Researcher: The target is a plasmid stabilization protein from Chryseobacterium, possibly a single domain of it: MRYEVSEKAQEDLLNIESYLLEEWNIDVLIDFFHKFQKAIDILLIKKVIFQKYEDTHFYKFILTKHNTVIYSYGDDVLYIHRILQNFQDPDENYKSVTT

The starting binder is an antibody Fv, with each chain numbered sequentially: VH: QVQLVQSGAEVKKPGASVKVSCKASGYTFTRNDISWVRQAPGQGIEWMGWIDADDGDTNYAQKVQGRVTMTTDRSTSTAYMDLRSLRSDDTAVYYCARGFVFYLDPYYLDIYFDVWGQGTTVTVSS VL: DVVMTQSPLSLPVTLGQPASISCRSSQSLVGSDGDTYLNWFQQRPGQSPRRLIYKVSYRVSGVPDRFSGSGSGTDFTLKISRVEAEDVGFYYCMQSKQEPYTFGGGTKVEIK

The two are predicted to dock like this:
Amino acid sequence: MRYEVSEKAQEDLLNIESYLLEEWNIDVLIDFFHKFQKAIDILLIKKVIFQKYEDTHFYKFILTKHNTVIYSYGDDVLYIHRILQNFQDPDENYKSVTT
Amino acid sequence: QVQLVQSGAEVKKPGASVKVSCKASGYTFTRNDISWVRQAPGQGIEWMGWIDADDGDTNYAQKVQGRVTMTTDRSTSTAYMDLRSLRSDDTAVYYCARGFVFYLDPYYLDIYFDVWGQGTTVTVSS
Amino acid sequence: DVVMTQSPLSLPVTLGQPASISCRSSQSLVGSDGDTYLNWFQQRPGQSPRRLIYKVSYRVSGVPDRFSGSGSGTDFTLKISRVEAEDVGFYYCMQSKQEPYTFGGGTKVEIK
């Protein structure tokens, strides 16, 4: 199985990178991407119990206290749709995933 | 530059309360947690709990559960730790620290402390 | 609670010589992700603690390369290859695998 990171999720990762470099440090950033890669590896082999995101057909994987990966599967591909920031408005997060 | 600046030293009698402040600057206060730790004279460091500056959610270590209250004031980017019913063994230097929380699984939360306050000495003596 | 035990409690060293500090945990610090959540902190006299090492062996940026961490599971070591005068102070291991986060009792490094 391979994986694809959506254009929105790529933008989410860039925003997270900027935040961690500005407000934290390179060590937290390195560890964040290391954990992100481990999450991808787990999802590619489906070892984690899946939780649905709200009433959608998407699933969620909590990566940090404030970051949640939104994903789905199709045709031997793992799709990473978003990496949401949990402190943001839940209604705005829901809209950003469903549109 | 990220800074945590704490209130000054306190001398208290047994049975009193103390409220230590921790003013944050140089980062988005409401996106992050503040942990409180203490260090008694000649002893190691003890974690007391954390507060989420976004929603005010708290988690207290069992040893201080029922005697501690952690709060924040978002308008001043300040965290507070209030410890009640003070005993002589509460004499310690109290630190606030900023922590980044990684999620390992539903039962485990890894925390990464990067910046600490300068410490507040609280002395409890009769 | 995870109990963290350090040895020695006091470590007098000669400048320029190596120093080694041991830490043992009462249970494995390996997380479900396969990483090991053992940290080392330094506290210089009159200062707040600062992190030196995370996840056993990863040096925090800006920490001198004379500091190194090693170990696995429940047994860990912090090494200083050549002790300098600025290395005087207390050193603590800490587990960050699970709440409550717990620290070792500390090791005082001093120049003899």
């Amino acid at each position: 199985m391979r994986y694809e990171v959506s254009e929105k999720a790529q933008e989410d990762l860039l925003n997270i990178e900027s935040y961690l470099l500005e407000e934290w440090n390179i060590d937290v950033l390195i560890d964040f991407f290391h954990k992100f890669q481990k999450a991808i590896d787990i999802l590619l082999i489906k070892k984690v119990i899946f939780q649905k995101y709200e009433d959608t057909h998407f699933y969620k994987f909590i990566l940090t206290k404030h970051n949640t990966v939104i994903y789905s599967y199709g045709d031997d591909v793992l799709y990473i749709h978003r990496i949401l920031q949990n402190f943001q408005d839940p209604d705005e997060n829901y809209k950003s995933v469903t549109t | 530059q990220v800074q945590l600046v704490q209130s000054g030293a306190e001398v208290k009698k047994p049975g009193a309360s103390v409220k230590v402040s921790c003013k944050a600057s140089g980062y988005t206060f409401t996106r992050n947690d503040i942990s409180w730790v203490r260090q008694a004279p000649g002893q190691g460091i003890e974690w007391m709990g954390w507060i989420d500056a976004d929603d005010g959610d708290t988690n207290y270590a069992q040893k201080v559960q029922g005697r501690v209250t952690m709060t924040t004031d978002r308008s001043t980017s300040t965290a507070y730790m209030d410890l009640r019913s003070l005993r002589s063994d509460d004499t310690a230097v109290y630190y606030c620290a900023r922590g980044f929380v990684f999620y390992l699984d539903p039962y485990y939360l890894d925390i990464y402390f990067d910046v600490w306050g300068q410490g507040t000495t609280v002395t409890v003596s009769s | 609670d995870v109990v963290m035990t350090q040895s020695p409690l006091s470590l007098p060293v000669t400048l320029g010589q190596p120093a080694s500090i041991s830490c043992r945990s009462s249970q494995s610090l390996v997380g479900s992700d396969g990483d090991t959540y053992l940290n080392w902190f330094q506290q210089r006299p009159g200062q707040s603690p600062r992190r030196l090492i995370y996840k056993v062996s990863y040096r925090v940026s800006g920490v001198p390369d004379r500091f190194s961490g090693s170990g696995s599971g429940t047994d860990f070591t912090l090494k200083i290859s050549r002790v300098e005068a600025e290395d005087v102070g207390f050193y603590y291991c800490m587990q960050s695998k699970q709440e409550p986060y717990t620290f070792g009792g500390g090791t005082k490094v001093e120049i003899k």

Where does it sit?

Modeller: The heavy chain covers a helical patch around target Y19, W24 and V28 and reaches the stretch from target I62 to H66. The light chain meets charged target residues, including D31, K35 and K38. All structures and outcomes here are computed, with no experimental check.

Researcher: The first mutant has heavy F to Y at position 102 and Y to E at 103. Heavy F102 lies against target D31, F32, K35 and T64. Heavy Y103 touches target I62 and T64 and shares a backbone hydrogen bond with L63. Should I prioritize it?

Modeller: No, predicted binding falls far below the start, our running best. No reliable pose emerges. Adding a hydroxyl and a charge may disrupt two aromatic contacts.

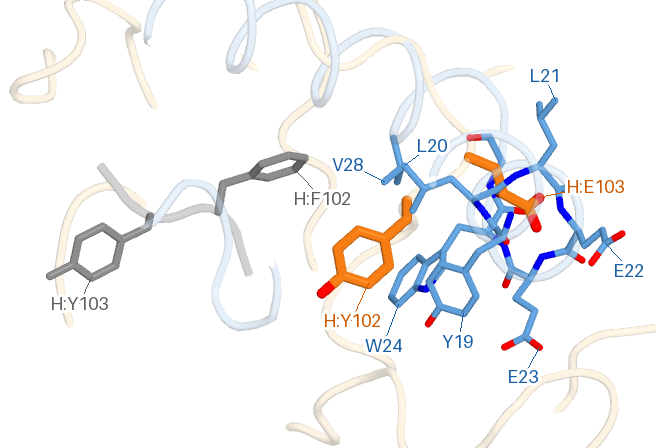
Heavy F102Y and Y103E overlaid on the earlier pose near target Y19 to N25 and V28, with old side chains gray, new ones orange and target residues blue. Each close-up shows one of several predicted models, with close polar atoms joined by dashes; the text counts only contacts that most of the models share.

Researcher: Next is heavy T to V at 28, where threonine hydrogen-bonds to target E23, with F to W at 102. If I drop it, do I miss a better binder?

Modeller: No, computed binding declines steeply, and the placement is uncertain. Valine lacks the hydroxyl, and tryptophan may be too bulky.

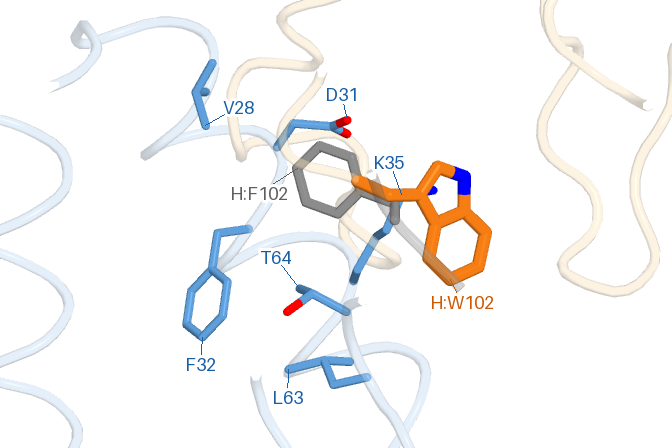
Heavy F102W overlaid on the earlier pose among target D31, F32, K35 and T64.

Researcher: Take heavy F to Q at 102 with light Y to H at 54, a framework residue resting on target D27. True or false: this costs binding.

Modeller: True, a large loss is predicted, with no dependable pose. Glutamine probably cannot replace the ring beside target F32, though the light swap may contribute.

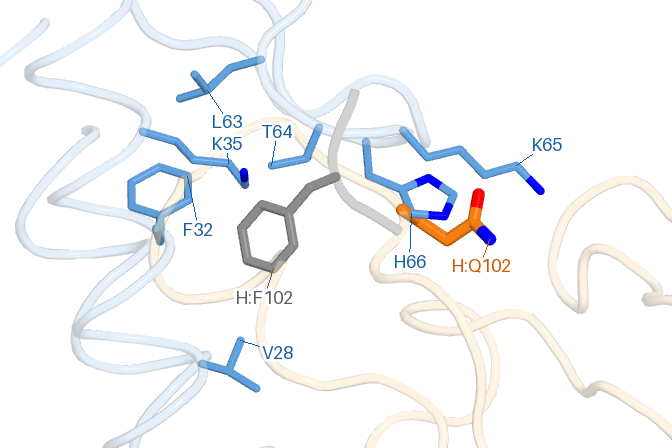
Heavy F102Q overlaid on the earlier pose near target F32, K35 and T64.

Researcher: Is the interaction reinforced by heavy R to E at 31 and Y to A at 112? The arginine touches target Y19 and F87, its backbone bonding to H66. The tyrosine covers target D27 and V28.

Modeller: No, it is likely badly undermined, and the pose is unresolved. Glutamate may be repelled by target E23, while alanine gives up a ring's worth of packing.

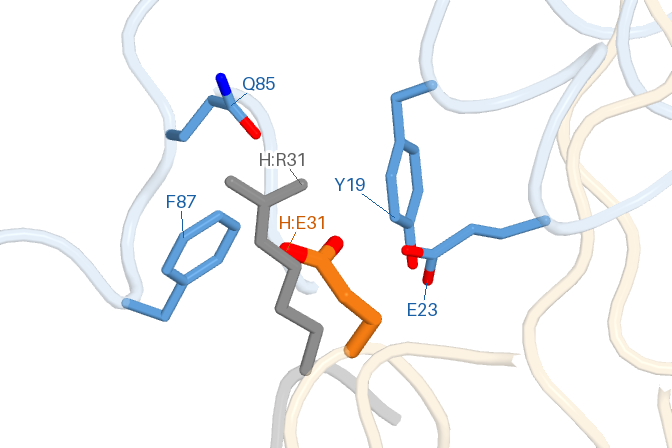
Heavy R31E overlaid on the earlier pose near target Y19, E23 and F87.

Researcher: Heavy D52 forms a salt bridge with target K65, and heavy G99 grazes target W24. Does D to Y at 52 with G to M at 99 weaken the interaction?

Modeller: No, predicted binding is essentially unaffected, so the start stays. Tyrosine leans on target K65, perhaps compensating for the salt bridge, and methionine only skims W24. Elsewhere, contacts with target Y19 and F87 and a hydrogen bond to W24 lapse.

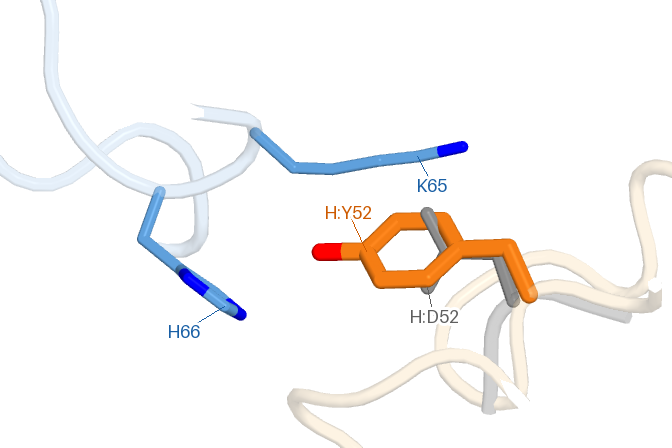
Heavy D52Y beside target K65 and H66.

Researcher: Should affinity increase with heavy F to Y at 102, now paired with D to Y at 114, where aspartate touches target W24?

Modeller: No, a decrease is expected, with no trustworthy pose. Every mutant changing heavy F102 has lost ground, suggesting a snug fit for phenylalanine, though each carries a second swap.

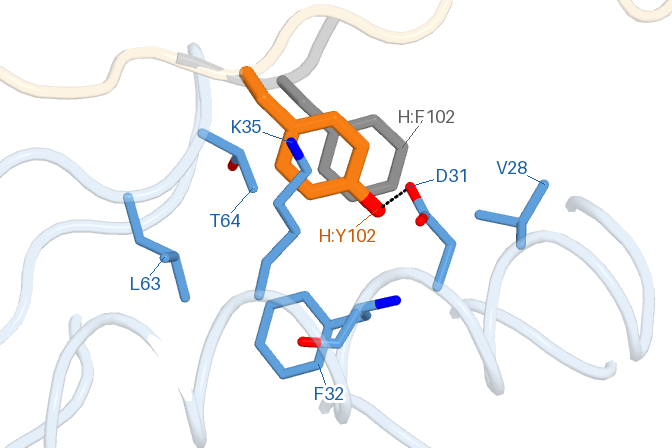
Heavy F102Y among target D31, F32, K35 and T64.

Researcher: Heavy D54 touches target F87. Heavy R98 lies on target W24 and hydrogen-bonds to the E23 backbone. Is D to S at 54 with R to Y at 98 worth prioritizing?

Modeller: No, modelled binding falls and the pose is unclear. Tyrosine may be unable to reproduce arginine's combination of packing and hydrogen bonding.

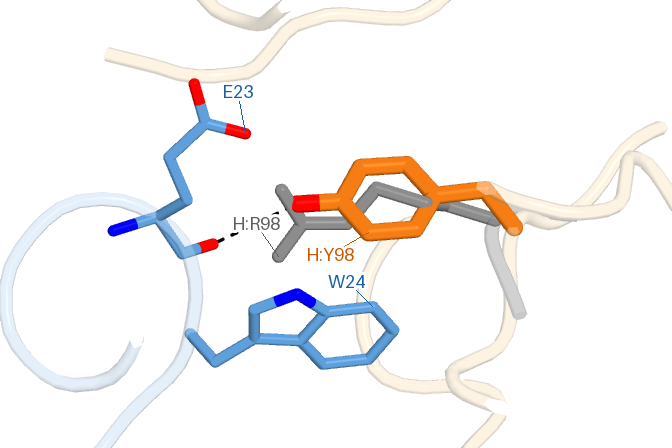
Heavy R98Y beside target E23 and W24.

Researcher: Next is heavy V to S at 101 and D to G at 105. The valine touches target K65 and pairs with its backbone, while the aspartate has no steady contact. Would dropping this mean missing a better binder?

Modeller: Yes, keep it. It is predicted to bind far better and becomes the running best. Heavy S101 retains the backbone bond, and G105 forms another with target I62. Heavy L104, P106 and L109 now meet target F61, F50 and K35, respectively. Glycine's flexibility may let the loop settle along the target strand, but neither swap appears alone.

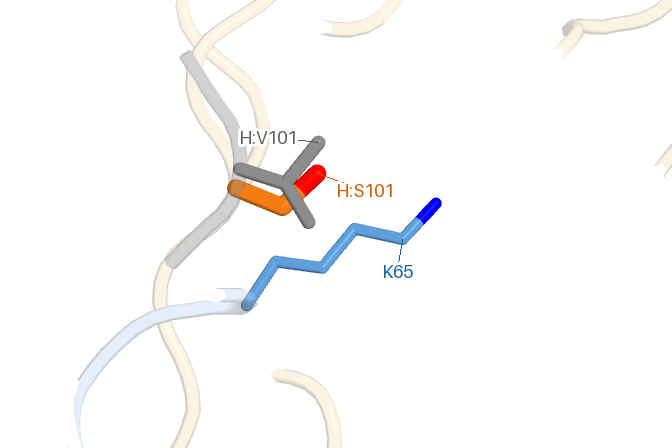
Heavy V101S beside target K65.

Researcher: On that background, take heavy D to L at 54, by target F87, and F to S at 100, which sits among target L20, W24, V28 and T64. True or false: binding suffers.

Modeller: True, the predicted loss is large, and no convincing pose remains. Serine probably leaves that mostly hydrophobic pocket unfilled.

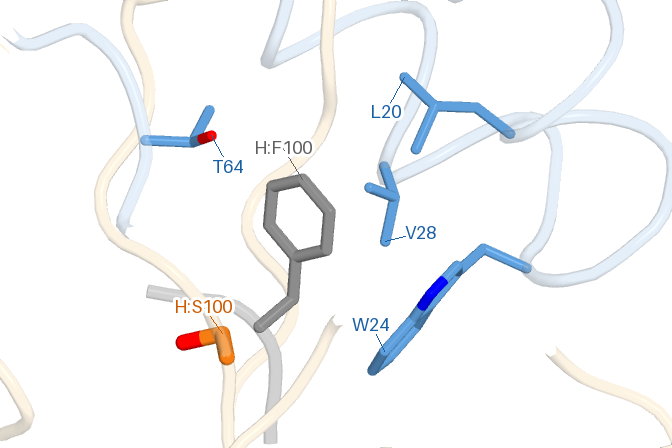
Heavy F100S overlaid on the earlier pose among target L20, W24, V28 and T64.

Researcher: Heavy N32 hydrogen-bonds to target Y19 and W24. Would N to L at 32 with heavy F to Y at 100 reinforce the interaction?

Modeller: No, it is likely undermined. The antibody shifts, putting both new residues on target I30, with the tyrosine also on F33 and H34. Lost hydrogen bonds or a hydroxyl in the pocket could disfavor the earlier pose.

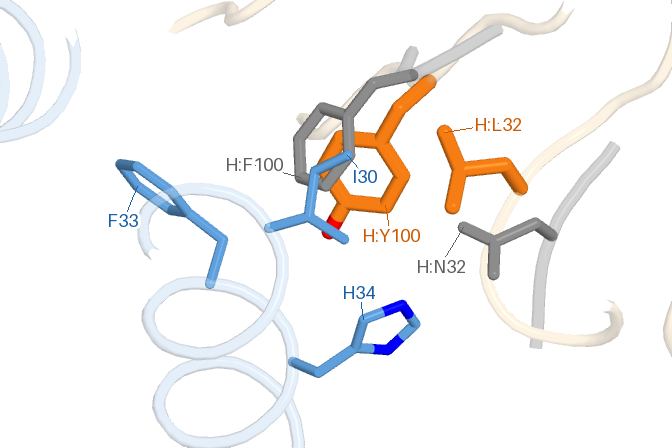
Heavy F100Y and N32L near target I30, F33 and H34, with the old binder overlaid on the new pose.

Researcher: Does heavy D to N at 52 with Y to W at 103 weaken binding? The aspartate pairs with target K65, and the tyrosine lines I62 to K65.

Modeller: Yes, greatly, in the prediction. The pose changes, leaving asparagine without a steady partner and tryptophan brushing target Y3. Since heavy Y52 was tolerated earlier, I suspect the larger ring at 103 more than the lost charge.

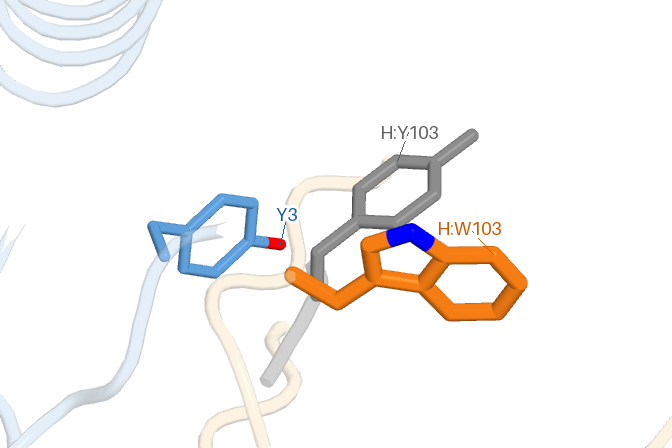
Heavy Y103W near target Y3, with the old binder overlaid on the new pose.

Researcher: Should affinity rise with heavy G to T at 99, at the edge of target W24, and G to E at 105, whose backbone bonds to target I62?

Modeller: No, it is expected to drop. Threonine still grazes W24, but glutamate loses the backbone bond and only brushes target F50. Heavy S101 and D110 gain contacts with target K65 and K35, while those with E23 and Y19 thin out and heavy D33 loses its salt bridge. A side chain at 105 may keep the loop off the strand.

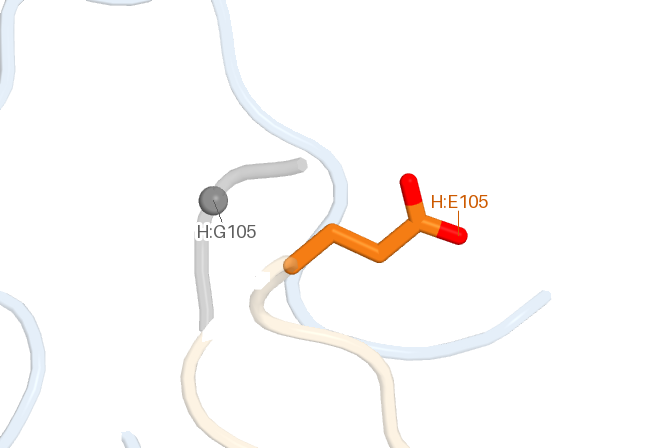
Heavy G105E, with the old binder overlaid on the new pose and no target residue close enough to draw.

Researcher: Should I prioritize heavy D to L at 33, which bridges to target K65, with G back to D at 105, beside target I62?

Modeller: No, computed binding falls sharply, without a credible pose. Leucine cannot pair with lysine's charge, and aspartate may again hinder the loop.

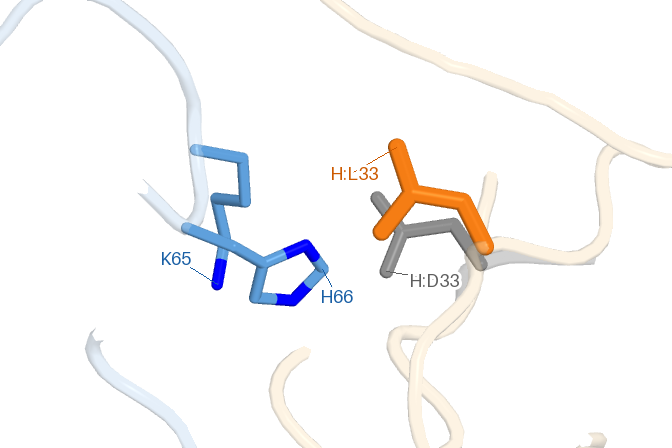
Heavy D33L beside target K65 and H66.

Researcher: Consider heavy F to L at 100, in the target W24 pocket, and L to T at 104, which touches target I42 and F61. Do I miss a better binder by dropping it?

Modeller: No, predicted binding declines steeply and the placement is doubtful. Both swaps shrink hydrophobic side chains, probably loosening the packing.

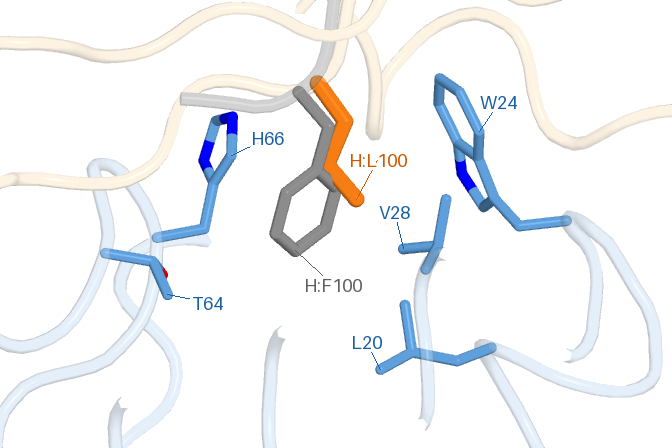
Heavy F100L among target L20, W24, V28 and T64.

Researcher: Take heavy G to A at 99, bordering target W24, and light S to Q at 32, which has no steady contact. True or false: this costs binding.

Modeller: False, it gains predicted binding and becomes the running best. Alanine only skims W24, and glutamine finds no steady partner. Heavy Y27 leaves target E23, and heavy S101 loses its backbone bond to K65, so the contacts do not explain the gain.

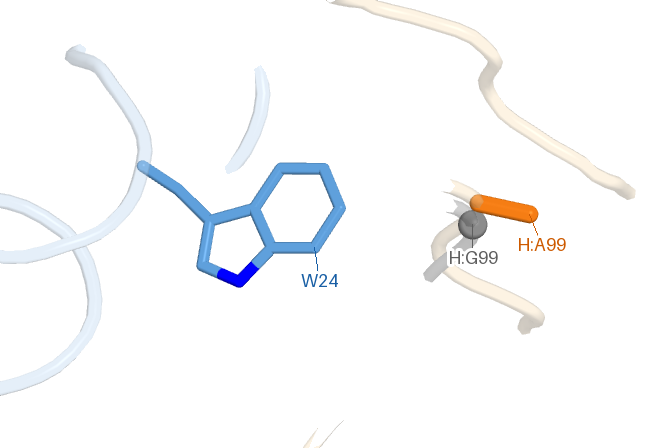
Heavy G99A beside target W24.

Researcher: Which design is best overall?

Modeller: That one, carrying heavy A99, S101 and G105 with light Q32. It has a confidently modelled interface and is predicted to bind far better than the start: VH: QVQLVQSGAEVKKPGASVKVSCKASGYTFTRNDISWVRQAPGQGIEWMGWIDADDGDTNYAQKVQGRVTMTTDRSTSTAYMDLRSLRSDDTAVYYCARAFSFYLGPYYLDIYFDVWGQGTTVTVSS VL: DVVMTQSPLSLPVTLGQPASISCRSSQSLVGQDGDTYLNWFQQRPGQSPRRLIYKVSYRVSGVPDRFSGSGSGTDFTLKISRVEAEDVGFYYCMQSKQEPYTFGGGTKVEIK

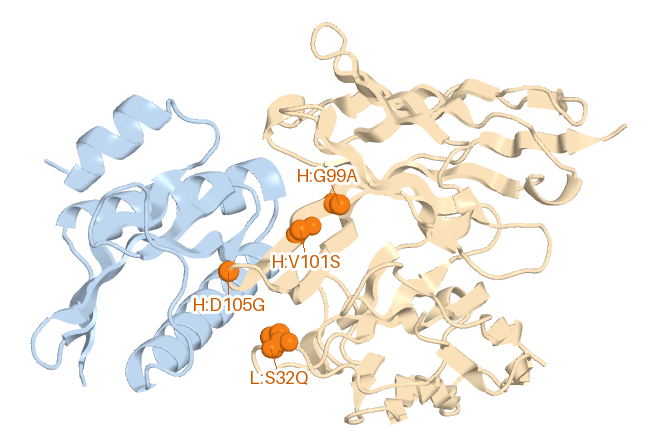
The final complex, with the target pale blue, the binder pale orange and side chains differing from the start as orange spheres.

Researcher: So what does this target want?

Modeller: Because the swaps come in pairs, single positions remain inferences. The predictions favor phenylalanine at heavy 100, against target L20, W24 and V28, and at heavy 102, by target F32. They favor heavy Y103 and G105 bonding to the backbone of target L63 and I62, with hydrophobic heavy L104 and P106 near target F50.

Around that core, they favor heavy T28, N32 and R98 hydrogen-bonding to target E23, Y19 and W24. Charges are matched by heavy D33 at target K65, light D35 at target K38 and light K55 at target D31. They disfavor resizing the central rings or making them more polar, putting an acidic residue at heavy 105, and replacing those polar anchors with hydrophobic side chains.